# Designing a nanobody against a HicA toxin

The target is a HicA family toxin from a type II toxin-antitoxin system of Thermus thermophilus.

Target sequence: MPLRRRGASRHSPALRPRGGPYPVRLPCDLTGEELVQRLARLGYRVERQTGSHVRMTWEGPSGPHAITIPLHRPLKVGTLAGILKAVAEARGIDRKELQQLLDL

Starting nanobody: QVQLVESGGGMVQPGGSLRLSCAASGFTLKESINSWVRRAPGKGPEWVSYILRKGGLKIYADSVKGRFTISRDNAKNTLYLQMNSLKPEDTALYYCARIADGSDKGHTYWGQGTQVTVSS

This is the structural model for those sequences.
Amino acid sequence: MPLRRRGASRHSPALRPRGGPYPVRLPCDLTGEELVQRLARLGYRVERQTGSHVRMTWEGPSGPHAITIPLHRPLKVGTLAGILKAVAEARGIDRKELQQLLDL
Amino acid sequence: QVQLVESGGGMVQPGGSLRLSCAASGFTLKESINSWVRRAPGKGPEWVSYILRKGGLKIYADSVKGRFTISRDNAKNTLYLQMNSLKPEDTALYYCARIADGSDKGHTYWGQGTQVTVSS
């Protein structure tokens, strides 16, 4: 049933039309604060902050999922990839679909 | 002793503006996450906005983004919510909240709330 050959939008904000058949790329300039805002729009709630790290919780069908976002400017691409993998797993979607939902 | 006292609510017509204040004592606002939460009649609590520690990153619910602005005056230890372009669906009891950092194990402190009524 679900098909994910090509996203409806670019991974970047503003939904610019460069949607050709690229490998899924992660932005190298996304800040931790921006990721917090996008996850909040996806239904994650801010639970606490310890130093430069924000813990967010989403109440999913299989129970709560918590994730910690470092407020780095920018996030390292590896850190972003790890966070997206965890969120995608919790939501039962692949990373490409998640990136489209987060407008990445 | 942590205390939060909200004020500035009232009755206003659609399209109007209000500014809510939350005077905090017993803690320093910028050292915690601060939030505005509202409860409409017959509904559960709905988060409206957060402002994070120190750097003050501001986060808004989609329903208020572009119309509401959270801010913090550290000298007065006071949290604000500027509400513009108010709509009847903004009618609610508005609470100021201190959300604990990791050292407080998730304890949240609330004020008594201030009523906002938007009606023609």
């Amino acid at each position: 049933m679900p098909l994910r050959r090509r996203g409806a939008s670019r991974h970047s904000p503003a939904l610019r039309p460069r949607g050709g058949p690229y490998p899924v790329r992660l932005p190298c300039d996304l800040t931790g604060e921006e990721l917090v805002q996008r996850l909040a729009r996806l239904g994650y709630r801010v639970e606490r902050q310890t130093g430069s790290h924000v813990r967010m919780t989403w109440e999913g069908p299989s129970g709560p999922h918590a994730i910690t976002i470092p407020l780095h400017r920018p996030l390292k691409v590896g850190t972003l990839a790890g966070i997206l993998k965890a969120v995608a797993e919790a939501r039962g979607i692949d990373r490409k679909e998640l990136q489209q939902l987060l407008d990445l | 002793q942590v205390q939060l006292v909200e004020s500035g609510g009232g009755m206003v017509q659609p399209g109007g503006s209000l500014r809510l204040s939350c005077a905090a004592s017993g803690f320093t606002l910028k050292e915690s996450i601060n939030s505005w939460v509202r409860r409409a009649p017959g509904k559960g609590p709905e988060w409206v906005s957060y402002i994070l520690r120190k750097g003050g990153l501001k986060i808004y619910a989609d329903s208020v983004k572009g119309r509401f602005t959270i801010s913090r005056d550290n000298a007065k230890n006071t949290l604000y919510l500027q509400m513009n372009s108010l709509k009847p669906e903004d009618t609610a009891l508005y609470y100021c909240a201190r959300i604990a950092d990791g050292s407080d194990k998730g304890h949240t402190y609330w004020g008594q709330g201030t009523q906002v009524t938007v009606s023609s």

The site combines a helix, carrying target E33, V36, Q37 and R41, with a strand running from R45 to T50. The nanobody starts with I33 (CDR1), W47 (framework), Y50 and R53 (CDR2) and G102 (CDR3) along the strand. Its CDR2 residues L57 and I59 rest on the helix, and its framework D62 forms a salt bridge with target R41.

All structures and binding effects here are computed predictions, not experimental measurements. Numbering is sequential along each chain, not an antibody scheme, and every substitution is in the nanobody.

## 1. What do I33F, L57Y and D101N do?

Result: Predicted affinity is lower than for the starting design, which remains the current lead.

I33 sits against target V46, R48 and Q49, and L57 against target E33 and V36. Aromatic rings may crowd these spots, while D101N removes a negative charge near target R48. The variant has no reliable pose, so these explanations are inferences.

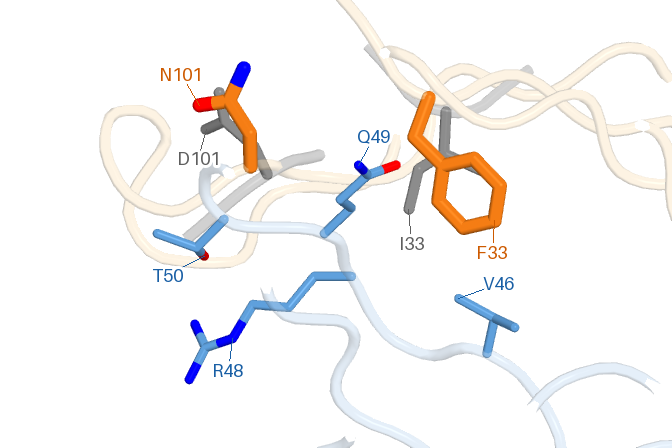
I33F and D101N near target V46, R48 and Q49, with old side chains gray, new ones orange and target residues blue. These views use one predicted model apiece and draw its polar contacts as dashes; only those that persist from model to model count as bonds in the text.

## 2. How do L52V, R53F, L57E and D101S fare?

Result: The set is predicted to diminish binding.

In the lead, R53 makes two hydrogen bonds with target Q49, and phenylalanine has no side-chain donor. L57E also puts an acid near target E33. Either could hurt, though the new contacts are uncertain.

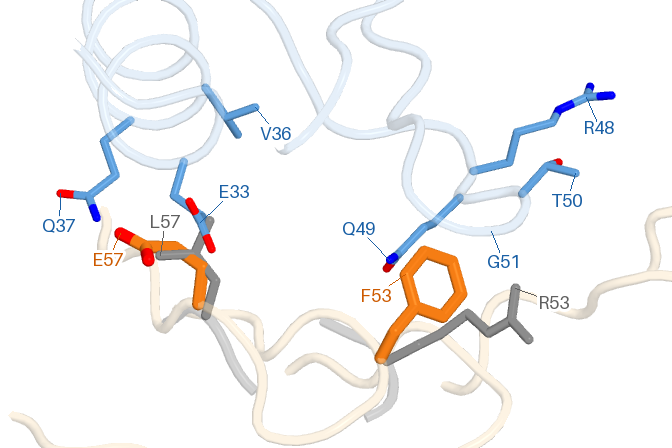
R53F and L57E, laid onto the lead's pose, near target E33, V36 and Q49.

## 3. What follows from L57D, I59W and G106D?

Result: Predicted affinity falls.

L57 and I59 both cover target V36. Aspartate is a poor partner for that nonpolar side chain, and tryptophan may be too large, but no dependable pose confirms either idea.

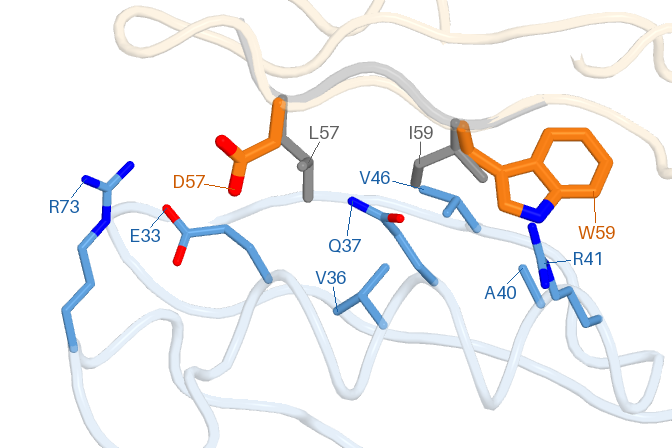
I59W and L57D, overlaid on the lead's pose, beside target E33, V36 and Q37.

## 4. What about R53T, L57H, I99Y and D101Y?

Result: This combination is predicted to be damaging.

Threonine may be too short to lie along target Q49 as R53 does. In CDR3, two bulky tyrosines replace residues that only graze the target strand. Where they would settle is unresolved.

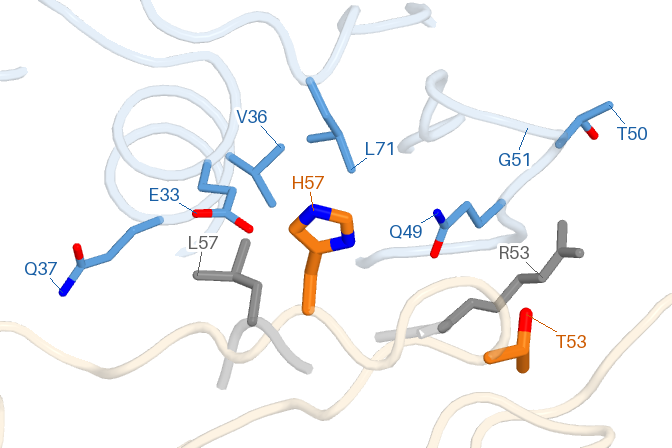
L57H and R53T with target E33, V36 and Q49.

## 5. How do N34M, L57F, A100E and G106S compare?

Result: Predicted affinity is lower than the lead's.

Of the four original residues, only L57 has substantial target contact. A rigid ring may fit target E33 and V36 less well than leucine, although the variant cannot be placed with confidence.

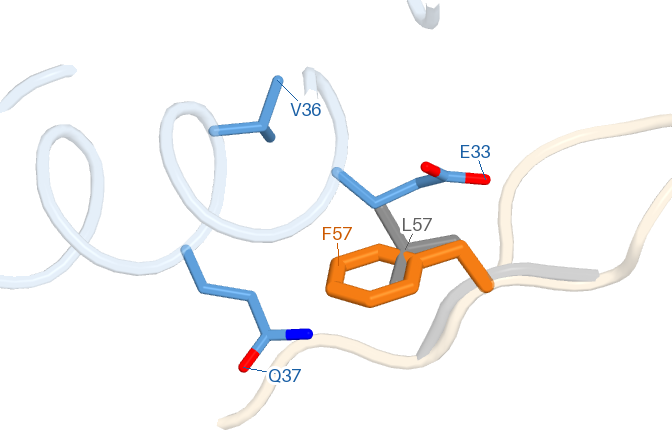
L57F, superimposed on the lead's pose, near target E33, V36 and Q37.

## 6. What happens with Y50K, R53Y, I59H and G102P?

Result: Together they are predicted to diminish binding.

All four alter contact residues. In the lead, Y50 leans on target V46 and the G102 backbone hydrogen-bonds to target T50. Proline restricts the backbone and lacks an amide hydrogen, so it might disturb that bond, but the new geometry is uncertain.

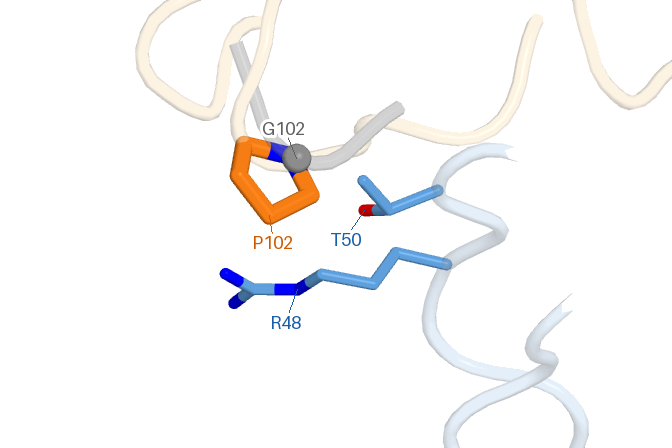
G102P, laid onto the lead's pose, beside target R48 and T50.

## 7. What is the effect of I33R, L52F, L57P and I59R?

Result: Predicted affinity drops.

The isoleucines touching target V46 and V36 become long, charged arginines, plausibly a poor match for valine. Proline may also distort CDR2. No trustworthy pose emerges to tell these possibilities apart.

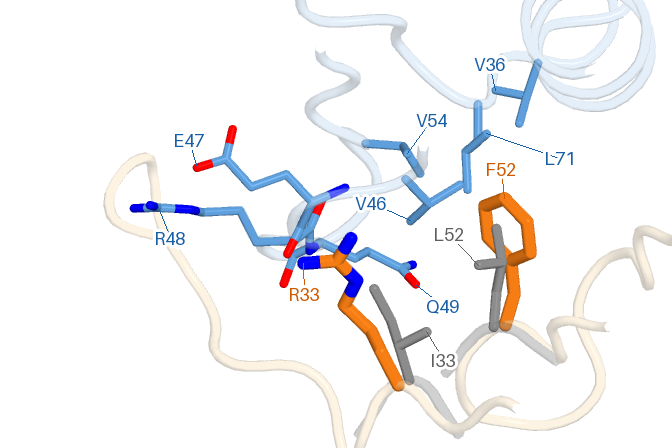
I33R and L52F, overlaid on the lead's pose, near target V46, R48, Q49 and V54.

## 8. Do Y50M, L57T, I99Q and D101N change anything?

Result: They are predicted to be damaging, so the starting design is still the lead.

The variant gives up the ring against target V46 and shortens the side chain against target V36. Poorer packing is a reasonable guess, though its binding mode is unclear.

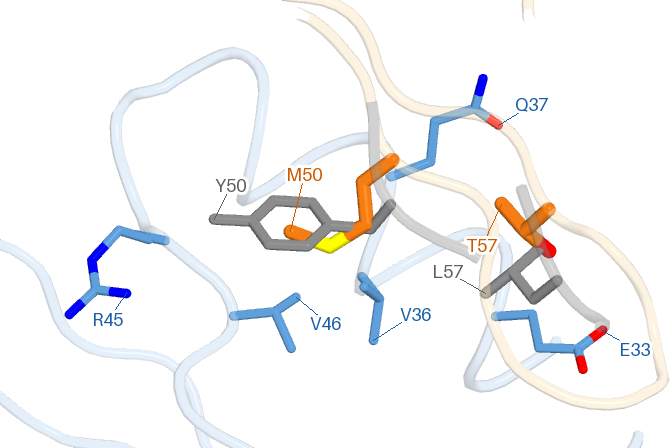
L57T and Y50M with target E33, V36 and V46.

## 9. Where do K54G, L57R and T108I take the design?

Result: Predicted affinity rises, and this variant becomes the current lead.

Where leucine only rested on the helix, R57 forms a salt bridge with target E33, lies against target L71 and hydrogen-bonds to its backbone. Arginine's reach and charge seem to suit this spot, despite the positive target R73 nearby.

The pose shifts too: L52 meets target Q49, I59 meets target E33, and D62 hydrogen-bonds to target Q37. A like-charge approach between K65 and target R41 disappears. G54 has no steady contact and I108 only brushes target R45, making R57 the likeliest contributor, though it is not tested alone.

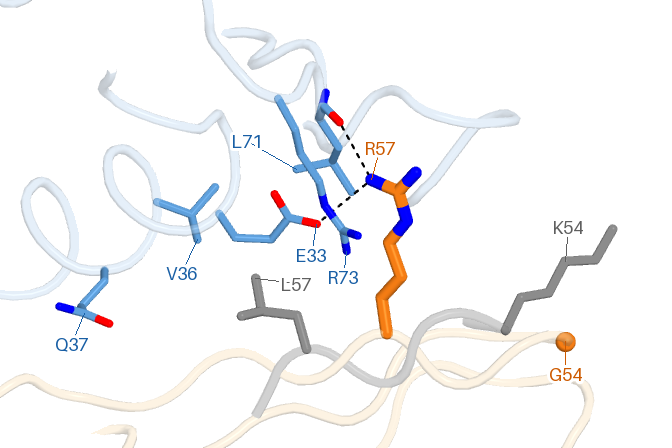
L57R and K54G with target E33, L71 and R73.

## 10. What do R57L, K105G, G106S and I108T do?

Result: Predicted affinity is lower than for the new lead.

Leucine still touches target E33, V36 and L71, but cannot supply arginine's salt bridge or hydrogen bond. K105G removes packing against target R48, and in the shifted pose D62 loses its bond to target Q37. These losses probably add up.

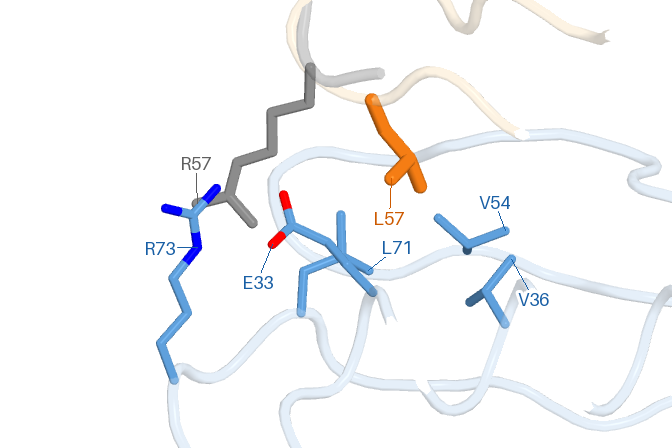
R57L near target E33, V36 and L71.

## 11. How do L52N, I59Y and D101W fare?

Result: Predicted affinity falls sharply.

In the lead, L52 contacts target Q49, while I59 fits against target E33, V36 and Q37. A polar residue at 52 and bulky rings at 59 and 101 may spoil the fit to both helix and strand. The variant has no convincing pose to check.

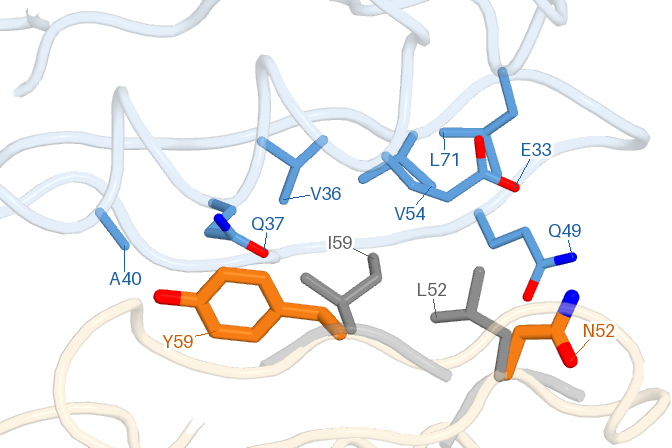
I59Y and L52N, superimposed on the lead's pose, near target V36, Q37 and Q49.

## 12. What comes of K58T, A100R, S103G and G106S?

Result: The set is predicted to boost binding, and all four substitutions carry forward.

CDR3 engages the strand more fully. G103 makes a backbone hydrogen bond to target R48, where serine had no steady contact. S106 presses against target E47 and bonds to its backbone, where glycine only grazed it. The unchanged D101 gains a salt bridge with target R48.

Glycine's flexibility may let the loop settle, while serine at 106 offers a hydroxyl. T58 and R100 make little or no contact.

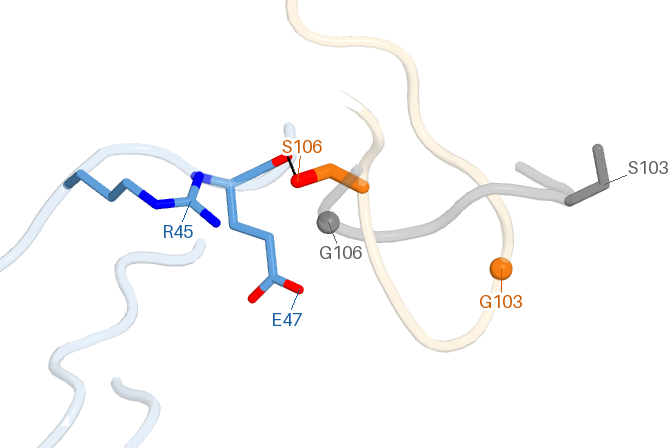
G106S and S103G with target R45 and E47.

## 13. What about K30S, E31D, G102E and H107R?

Result: Predicted affinity is much higher, and this variant takes over as the current lead.

None of these positions touches the target steadily, before or after, so contacts do not explain the gain. Effects on loop shape or overall charge are possible, but speculative.

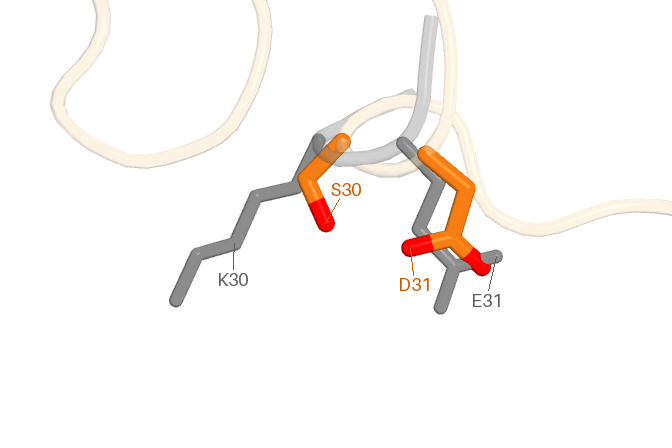
K30S and E31D, with no target residue close enough to draw.

## 14. What happens with R57E, D101E and D104S?

Result: The trio is predicted to be strongly damaging.

E101 keeps the salt bridge to target R48 and adds a bond to the backbone of target Q49, while S104 gains a backbone bond to target R48. E57, however, loses arginine's hold on target E33 and L71. That charge reversal probably outweighs the added bonds.

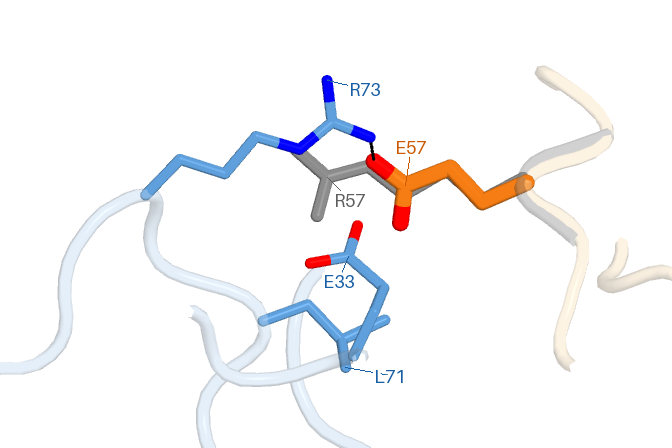
R57E beside target E33, L71 and R73.

## 15. How do I33P, D101N, D104Y and I108T compare?

Result: Predicted affinity is far lower than the lead's.

Neutral asparagine cannot reproduce D101's salt bridge with target R48, and proline may upset the packing I33 provides against target R48 and Q49. Without a reliable pose, both remain conjecture.

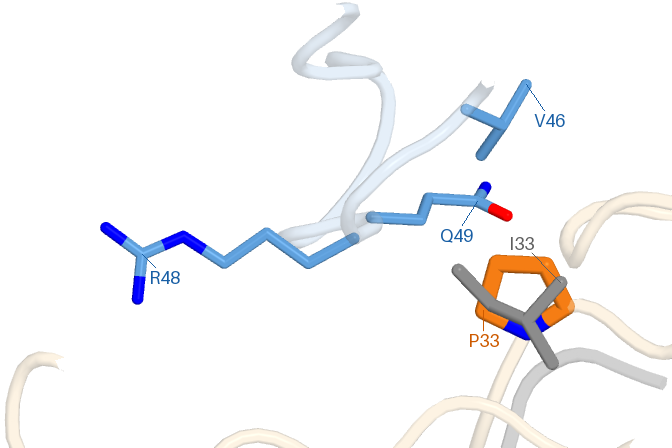
I33P near target V46, R48 and Q49.

## 16. What follows from R57L, E102G, G103S and S106G?

Result: These reversions to the starting sequence are predicted to diminish binding greatly.

They replace the residues bonded to target E33 and L71 (R57), target R48 (G103) and target E47 (S106). Both loops may lose their grip, although the resulting arrangement is uncertain.

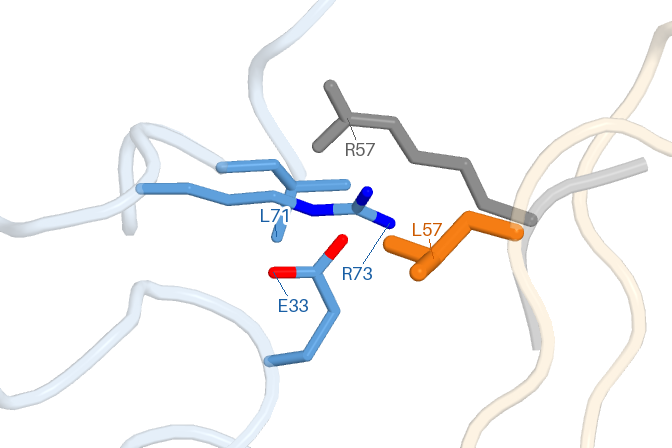
R57L, laid onto the lead's pose, with target E33, L71 and R73.

## 17. What do N34M, R57F, R100K and E102G do?

Result: Predicted affinity falls steeply, and the lead is unchanged.

F57 lies against target E33 but cannot pair with its charge, and the link to target L71 is gone. Packing elsewhere shows both gains and losses. Losing arginine is a plausible cause, but E102G, despite making no steady contact, also undoes part of variant 13.

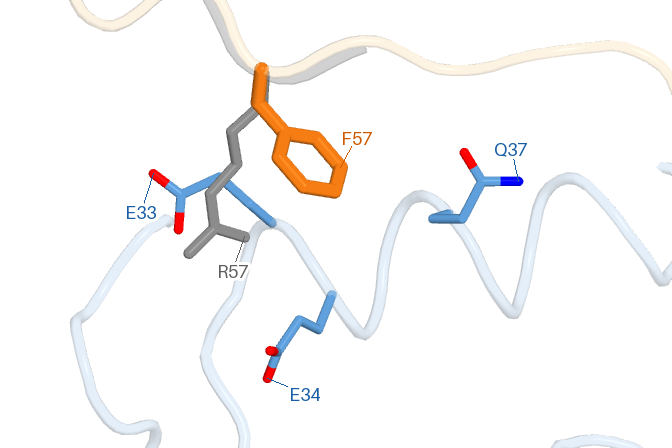
R57F near target E33, E34 and Q37, with the old binder laid onto the new pose.

## The best design

Variant 13 is the best overall, with a confidently modelled interface and far higher predicted affinity than the start. It combines the substitutions of variants 9, 12 and 13.

Final sequence: QVQLVESGGGMVQPGGSLRLSCAASGFTLSDSINSWVRRAPGKGPEWVSYILRGGGRTIYADSVKGRFTISRDNAKNTLYLQMNSLKPEDTALYYCARIRDEGDKSRIYWGQGTQVTVSS

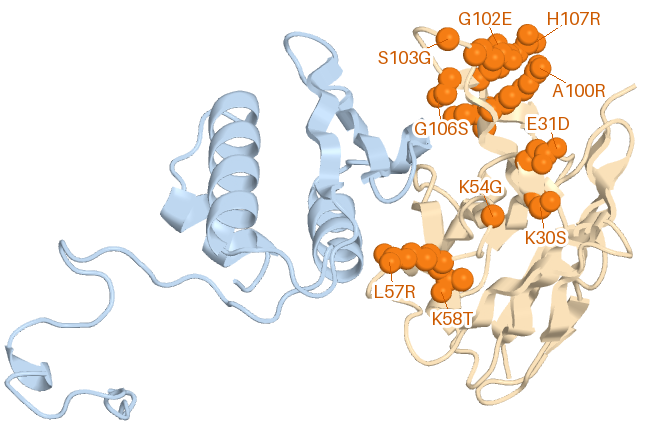
The final complex, with the target pale blue, the nanobody pale orange and side chains that differ from the start as orange spheres.

## What this target wants from a binder

At the helix, the predictions favor arginine at nanobody position 57, long enough to reach both target E33 and the L71 backbone. They also favor keeping aliphatic I59 over target V36 and acidic D62 beside target Q37 and R41.

Along the strand, the favored design packs with I33, W47, Y50 and L52, and hydrogen-bonds to the target backbone through Y50, R53 and S106. An acid at 101 and glycine at 103 engage target R48. S30, D31, E102 and R107 are worth keeping as a group, though their predicted benefit is unexplained.

The predictions disfavor sets that replace R57 with leucine, phenylalanine or glutamate, put rings or arginine at 59, neutralize D101, or introduce proline at contact positions. Because substitutions always come in groups here, each single-position preference is an inference.